# Recognizing a helical surface on a DinB family protein

The site on this DinB family protein from Gammaproteobacteria poses a problem of mixed chemistry. Its helices and adjoining loops present nonpolar side chains alongside charges of both signs. Covering nonpolar surface is generally favorable, but stripping water from a charge is costly unless a suitable partner takes its place. The binder, a nanobody of 126 residues, must reconcile these demands.

Target sequence: MTDAVEAVIRGNLEAIDQCSAVLRCVSAEQYCAVSSPIISSSMGAHFRHILDIYRSIMLAFSLDLDESVLIDYDKRRRGAACETEQAVAKSEFVALRCWIQSVSDNLLTKTVRVKTEVTLEETEHVRLDSNLLRELTFASSHAVHHLAIISILARLQNICVDTNLGVAPATASYLRSADAS

Starting nanobody sequence: EVQLQASGGGLVQAGGSLRLSCAASGRTSLINAMAWFRQAPGKEREFVTAIRLDVGYTSYTDSVKGRFTISRDNAKNTVYLEMNSLKPEDTAVYYCATGLFFGDDGEDVEKGVKYWGQGTQVTVSS

The predicted pose of the binder on its target:
Amino acid sequence: MTDAVEAVIRGNLEAIDQCSAVLRCVSAEQYCAVSSPIISSSMGAHFRHILDIYRSIMLAFSLDLDESVLIDYDKRRRGAACETEQAVAKSEFVALRCWIQSVSDNLLTKTVRVKTEVTLEETEHVRLDSNLLRELTFASSHAVHHLAIISILARLQNICVDTNLGVAPATASYLRSADAS
Amino acid sequence: EVQLQASGGGLVQAGGSLRLSCAASGRTSLINAMAWFRQAPGKEREFVTAIRLDVGYTSYTDSVKGRFTISRDNAKNTVYLEMNSLKPEDTAVYYCATGLFFGDDGEDVEKGVKYWGQGTQVTVSS
Repeated sequence: MTDAVEAVIRGNLEAIDQCSAVLRCVSAEQYCAVSSPIISSSMGAHFRHILDIYRSIMLAFSLDLDESVLIDYDKRRRGAACETEQAVAKSEFVALRCWIQSVSDNLLTKTVRVKTEVTLEETEHVRLDSNLLRELTFASSHAVHHLAIISILARLQNICVDTNLGVAPATASYLRSADAS
Repeated sequence: EVQLQASGGGLVQAGGSLRLSCAASGRTSLINAMAWFRQAPGKEREFVTAIRLDVGYTSYTDSVKGRFTISRDNAKNTVYLEMNSLKPEDTAVYYCATGLFFGDDGEDVEKGVKYWGQGTQVTVSS
């Protein structure tokens, strides 16, 4: 495993572990609570968003690999239990962690195509060339985005969370450099 | 790889009961759920029920709710399907399936299947 591959895998495991840590600290009521008008969505909704991106990647690699791999980020889960059932979300993050640790080096550089919606005013989908390693980098960045929102929801509910929850890798590096000087 | 062994099918009169079992062997760390699908003659395979192995969360297709119950024995890596109040329209080959499931409806469950069992015949006579 190359240094870059190892680092991307580690970044994804860090993000997943932050998700699991929050899920251990919140009650079922806190998981579903909405802090309107500040944020109109629950923690559960944000965890589902994180899981949906990873799920799109995992499902693309569970099909016949002799065909072109397509990752469809626009496919939404209808009625997903992970949004309302904290235990289901915990289960999915455990499975995701196992999958991330099991991904082989030859799959990580495999070329893929990505389907995603790119405009706000109209429905416009694009298909882009990519590879699994690049898409896992996107997935962990996307997870950090939602973890930042989750951290706000946690603080609004007086839940004690790690100060690094949802902090981007570059920001964390800056803070470490500032402390050392 | 995971291997699935399904058993317990047979012939039963309408209103009767059957219990199916499905045992998983091999690298069970690669799975988080087990499911039952069925295929009646001349029809597409359809989702029946699934269970999340670590948390016990279950889902059922509407036509079997209240009649079928899925359960697990994680020590044996086995799931069971208790089928009660059986109807002739329940006649099908029943397949157990497993994989990494990130959904609860039949379409999402089927997309996450990595391993299929060989199936067991259930026949409900009127």

All structures and binding effects described here are computed predictions, not experimental findings. Residues are numbered sequentially along each chain, without an antibody numbering scheme.

The starting nanobody meets the target mainly through its second and third binding loops, CDR2 and CDR3, with Asn32 contributing from CDR1. In each round, a script makes one or two substitutions in the baseline, meaning the best design so far.

## 1. R52Q

Following R52Q in CDR2, predicted affinity decreases relative to the starting design, which remains the baseline. Binder Arg52 forms a salt bridge with target Glu92. Glutamine is polar but shorter and uncharged, so it cannot preserve that ion pair and may offer little in exchange. The variant has no reliably modelled position on the target.

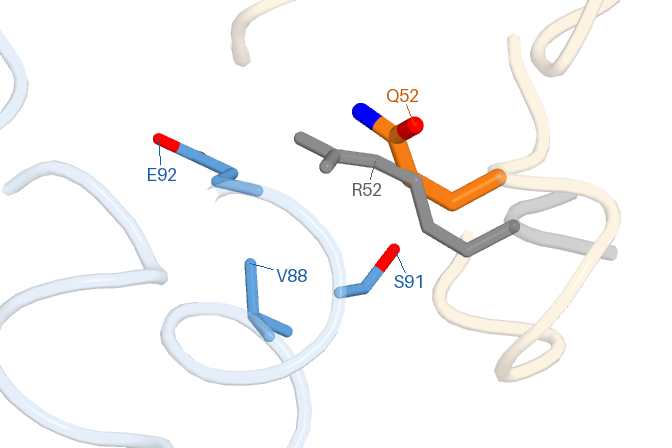
R52Q, with the old side chain in gray, the new one in orange, and target Val88, Ser91 and Glu92 in blue. Only one of the repeated predictions is pictured each time, with dashes for its possible hydrogen bonds; the text follows the consensus of the predictions, so the two can differ.

## 2. F101R and K111L

With F101R and K111L in CDR3, the modelled association seems to deteriorate, and neither is kept. Binder Phe101 has no consistent target contact. Binder Lys111 rests against target Leu59, shares a backbone hydrogen bond with Ser62 and lies near the like charge of Lys75. Leucine would remove that repulsion, but the variant cannot be placed with confidence, and the effects of the two substitutions cannot be separated.

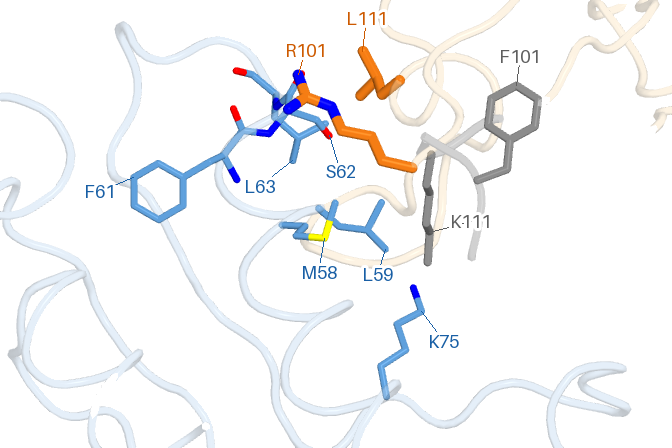
The F101R and K111L variant laid onto the earlier design's pose, with target Met58, Leu59, Ser62 and Lys75.

## 3. D54S

After D54S in CDR2, computed affinity is lower, so aspartate stays. Binder Asp54 makes a hydrogen bond to target Ser91. Serine can also form hydrogen bonds, but its shorter, neutral side chain may be a poorer partner for the target hydroxyl. The variant's geometry is too uncertain to confirm this.

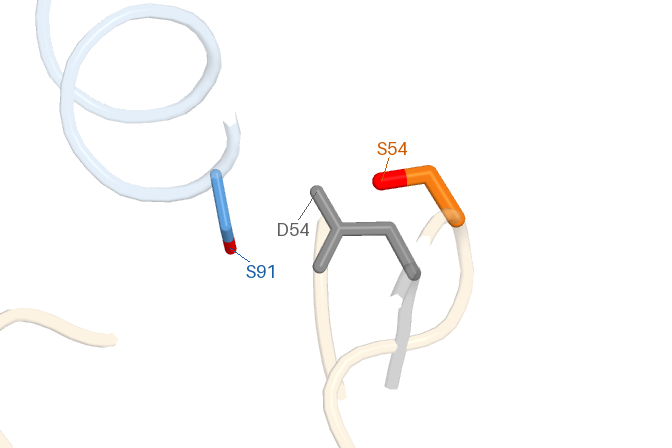
The D54S substitution, shown with target Ser91.

## 4. F102Y

With F102Y in CDR3, predicted binding weakens, and the baseline stands. Binder Phe102 lies against target Arg55, Met58, Glu92 and Leu96. Tyrosine adds a hydroxyl that may crowd this partly nonpolar setting or be buried without a partner, although no dependable complex emerges to show either.

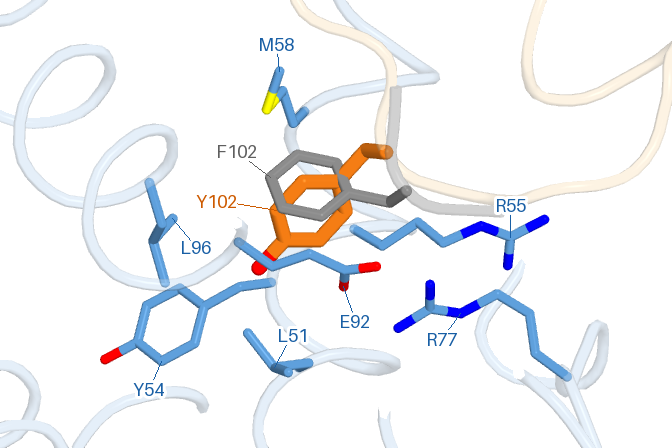
F102Y among target residues including Arg55, Met58, Glu92 and Leu96.

## 5. G103Y

Variant G103Y shows a predicted loss in affinity and is set aside. Binder Gly103, in CDR3, only grazes target Arg77 and Glu92, and the tyrosine's contacts are unresolved. Glycine needs little room and permits unusual backbone angles, either of which could matter in this loop.

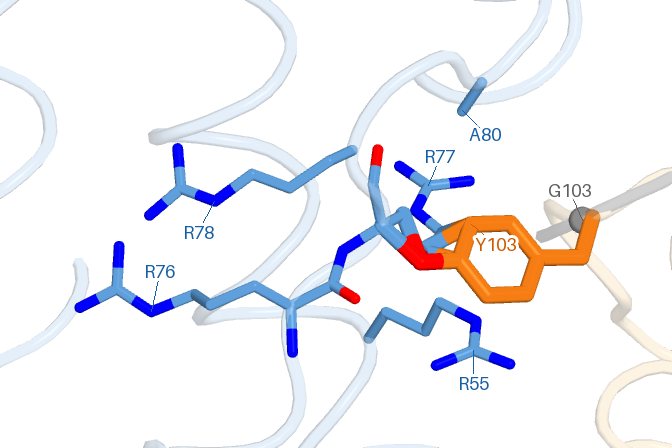
G103Y with target Arg55, Arg76, Arg77, Arg78 and Ala80.

## 6. Y57R

The Y57R variant is expected to associate less readily than the baseline and is dropped. Binder Tyr57, in CDR2, covers target Ala81, Glu85 and Val88. Arginine could in principle pair with the glutamate, but no trustworthy pose supports this. A flexible, charged chain probably covers alanine and valine less well than a ring does.

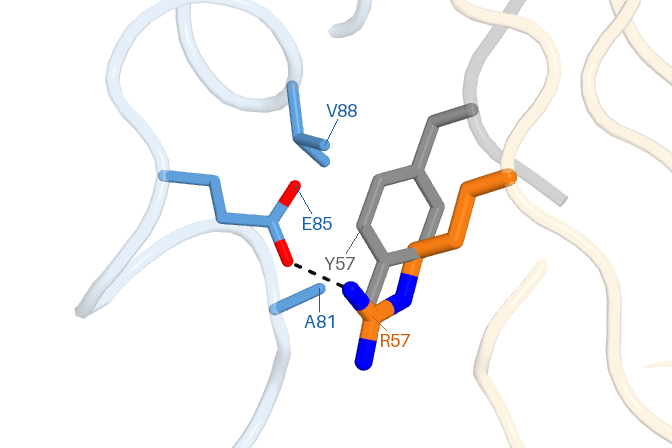
Y57R with target Ala81, Glu85 and Val88.

## 7. Y57M

Following Y57M, computed affinity decreases, so the binder keeps Tyr57. Methionine offers nonpolar surface to the same target patch, yet finds no well-defined placement. Together with the arginine result, this suggests that the broad, rigid shape of tyrosine matters and that hydrophobicity alone is insufficient.

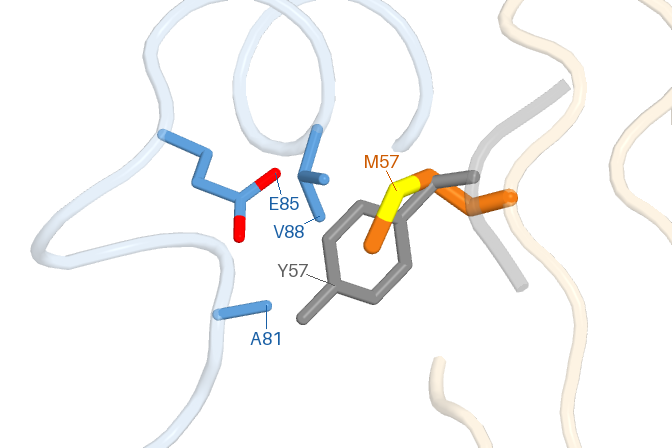
Y57M alongside target Ala81, Glu85 and Val88.

## 8. F102N

With F102N, the predicted association seems to deteriorate, leaving the baseline unchanged. Asparagine is small and polar, and presumably cannot replace the contact between the binder's phenyl ring and target Met58 and Leu96. Where this variant sits remains uncertain.

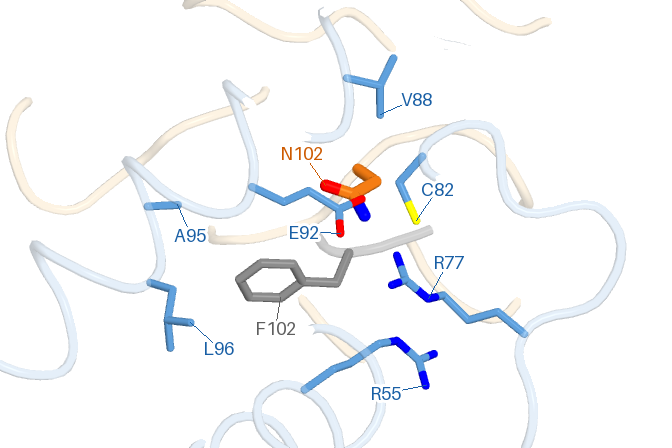
The F102N variant laid onto the earlier design's pose, with target Arg55, Glu92, Ala95 and Leu96.

## 9. R52I

After R52I, predicted affinity is higher, and the variant becomes the baseline. The binder gives up its salt bridge to target Glu92, and Ile52 settles against target Val88. Glutamine also removes the charge, with the opposite outcome, so the benefit probably comes from the nonpolar contact. Such a contact can outweigh a surface salt bridge, whose partners must each shed water to meet.

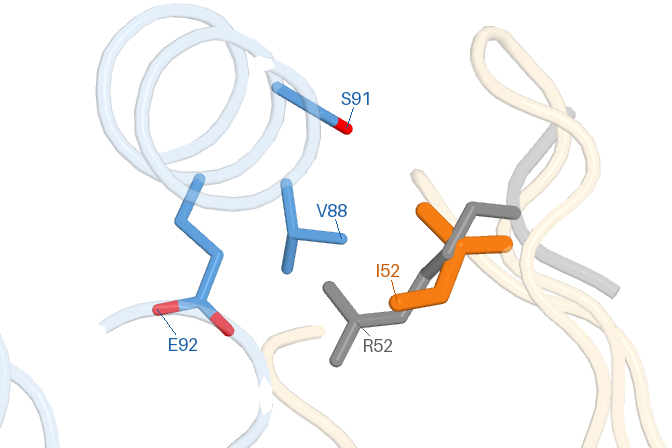
R52I with target Val88, Ser91 and Glu92.

## 10. G103N

With G103N, modelled binding weakens sharply, and glycine is retained. In this baseline, binder Gly103 lightly brushes target Arg55 and Arg77, while the variant has no credible bound arrangement. Such faint contacts do not explain so large a loss. Since tyrosine also fares poorly, the loop may depend on glycine's size or backbone freedom.

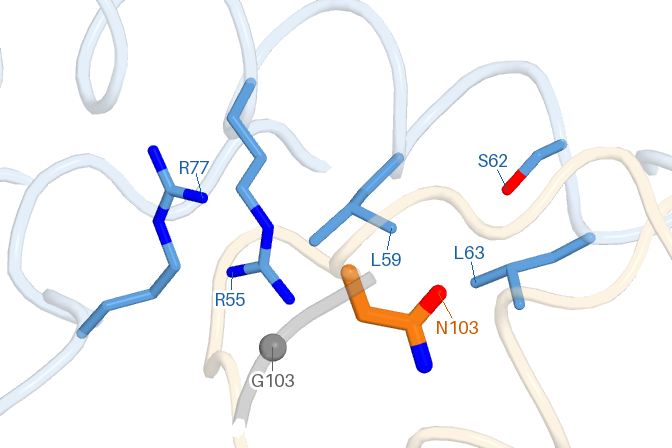
The G103N variant laid onto the earlier design's pose, with target Arg55, Leu59, Ser62, Leu63 and Arg77.

## 11. F102Y with Ile52 present

Variant F102Y, now made alongside Ile52, shows a large predicted loss in affinity and is discarded. Here binder Phe102 only skims target Arg55, Arg77 and Glu92, and the tyrosine variant cannot be positioned reliably, so the contacts reveal little. A loss in both backgrounds suggests that the added hydroxyl is poorly accommodated.

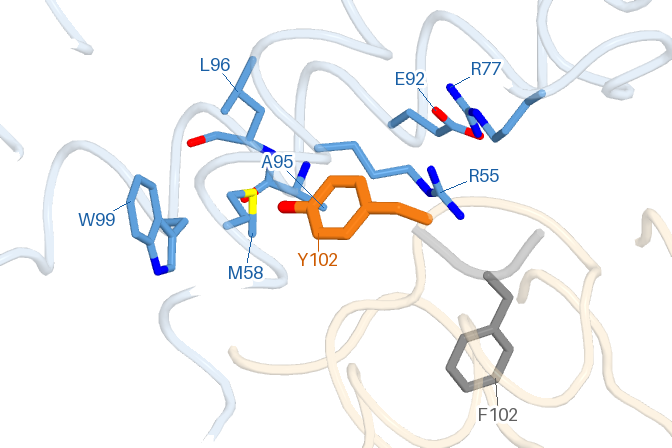
F102Y with target residues including Arg55, Met58, Arg77, Glu92 and Leu96.

## 12. G112F

The G112F variant is predicted to associate more readily than the baseline and replaces it. Binder Gly112, in CDR3, scarcely reaches target Leu59, whereas phenylalanine lies against both Met58 and Leu59, nonpolar partners well suited to an aromatic ring.

The nanobody also shifts on the target. Its Phe102 gains contact with target Leu51, and its Asp108 with target Arg55. Meanwhile, binder Asn32 leaves target Ala95, and binder Asp54 loses its hydrogen bond and close contact with target Ser91. The gain plausibly reflects newly covered nonpolar surface together with this rearrangement.

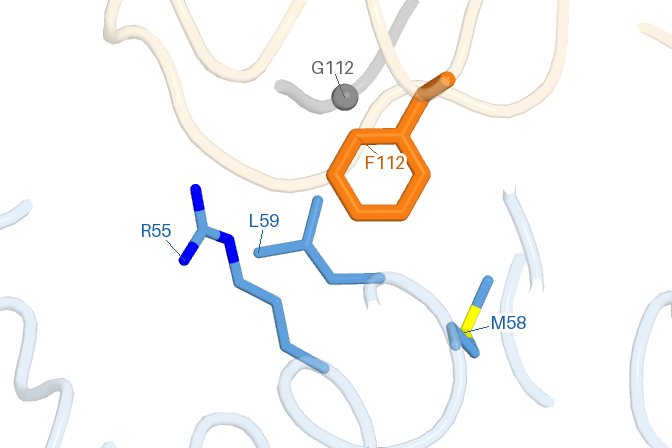
G112F with target Arg55, Met58 and Leu59.

## 13. D108W and K111F

Following D108W and K111F in CDR3, computed affinity decreases greatly, and neither is carried forward. Binder Asp108 forms salt bridges with target Arg55 and Lys75, while binder Lys111 touches target Leu59 near Lys75. The aromatic pair yields no convincing complex. Depriving the target's positive charges of their partner may outweigh any relief of lysine repulsion, though neither substitution is tested alone.

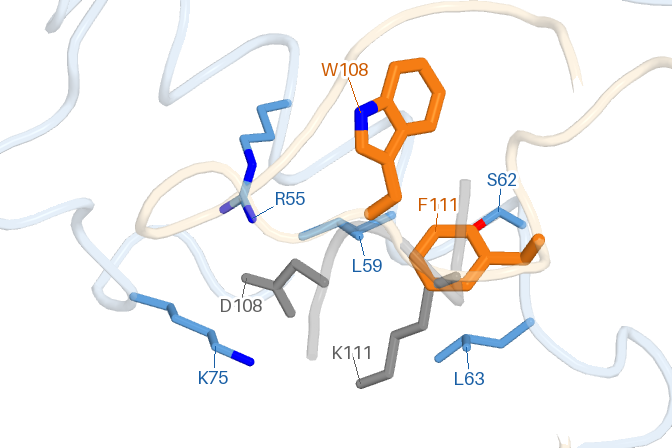
D108W and K111F with target Arg55, Leu59, Ser62, Leu63 and Lys75.

## 14. I52L and F102L

With I52L and F102L, the modelled association seems to improve greatly, and both enter the baseline. Binder Leu52 keeps the contact with target Val88 and also reaches Ser91. Binder Leu102 loses the ring's contact with target Leu51 but retains Arg55, Met58, Glu92, Ala95 and Leu96, adding a backbone hydrogen bond with Arg55.

Elsewhere, binder Asn32 returns to target Ala95, and binder Asp54 recovers its hydrogen bond and contact with target Ser91. The reshaped side chains may let all three loops seat together, but the credit cannot be divided between them.

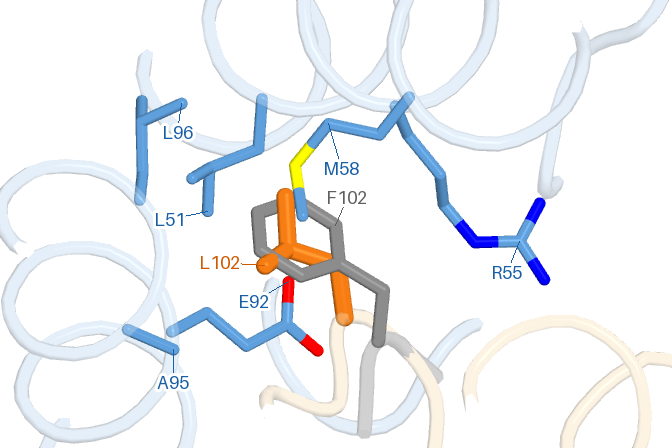
F102L with target Leu51, Arg55, Met58, Glu92, Ala95 and Leu96.

## 15. D104F

After D104F in CDR3, predicted affinity is higher, and the substitution is kept. Binder Asp104 makes only glancing contact with target Ala81, and Phe104 has no persistent target partner. The binder also loses a hydrogen bond from Asn32 and a contact from Leu52, both to target Ser91, and its Tyr57 parts from target Glu85. The contacts do not explain this gain.

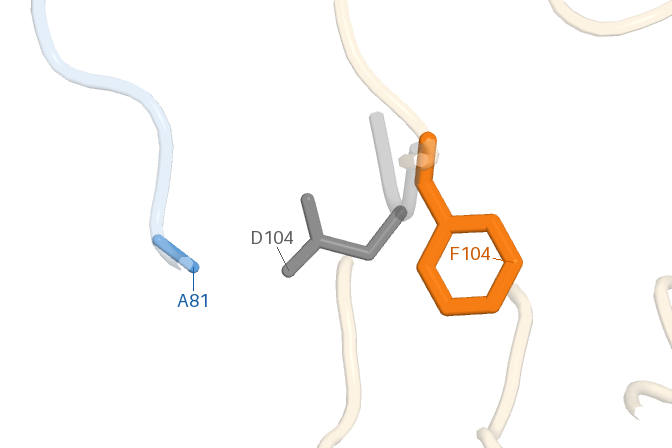
The D104F substitution, shown with target Ala81.

## The resulting design and the target's preferences

The best design carries R52L, F102L, D104F and G112F. It is predicted to bind far better than the starting nanobody, and its interface is modelled with confidence.

Final nanobody sequence: EVQLQASGGGLVQAGGSLRLSCAASGRTSLINAMAWFRQAPGKEREFVTAILLDVGYTSYTDSVKGRFTISRDNAKNTVYLEMNSLKPEDTAVYYCATGLFLGFDGEDVEKFVKYWGQGTQVTVSS

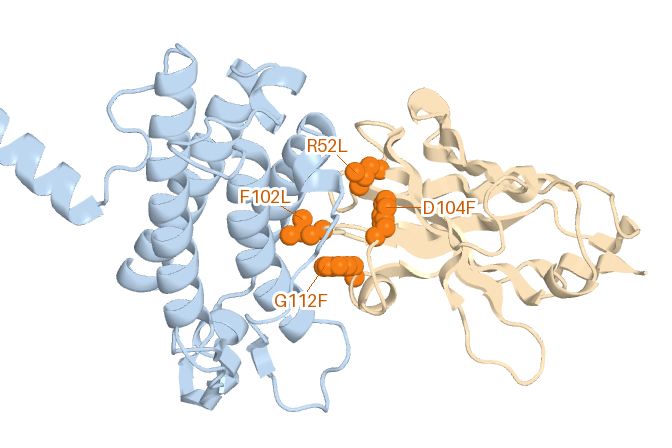
The whole final complex, with the target in pale blue, the binder in pale orange and the side chains that differ from the start as orange spheres.

The predictions favor nonpolar side chains of suitable shape against the target's helices. In the binder's CDR2, this means an aliphatic residue at position 52 for target Val88, valine at 55 for Ala87 and Ser91, and tyrosine at 57 for Ala81 and Val88. In CDR3, leucine at 100 covers target Ala95, Cys98 and Trp99, leucine at 102 fits among Arg55, Met58, Glu92 and Leu96, and phenylalanine at 112 spans Arg55, Met58 and Leu59. Binder positions 55 and 100 are never varied, and phenylalanine at 104 is favored for no evident structural reason.

The favored design also keeps selected polar partners: binder Asp54 for target Ser91, binder Asp108 for target Lys75, and binder Gly103 in a backbone hydrogen bond with target Glu92.

On the binder, the predictions disfavor glutamine at 52, serine at 54, arginine or methionine at 57, and tyrosine or asparagine at either 102 or 103. F101R with K111L and D108W with K111F are disfavored as pairs. Overall, the modelled preference is for a binder that covers the target's nonpolar patches while keeping glycine at 103 and aspartates facing the target's serine and lysine.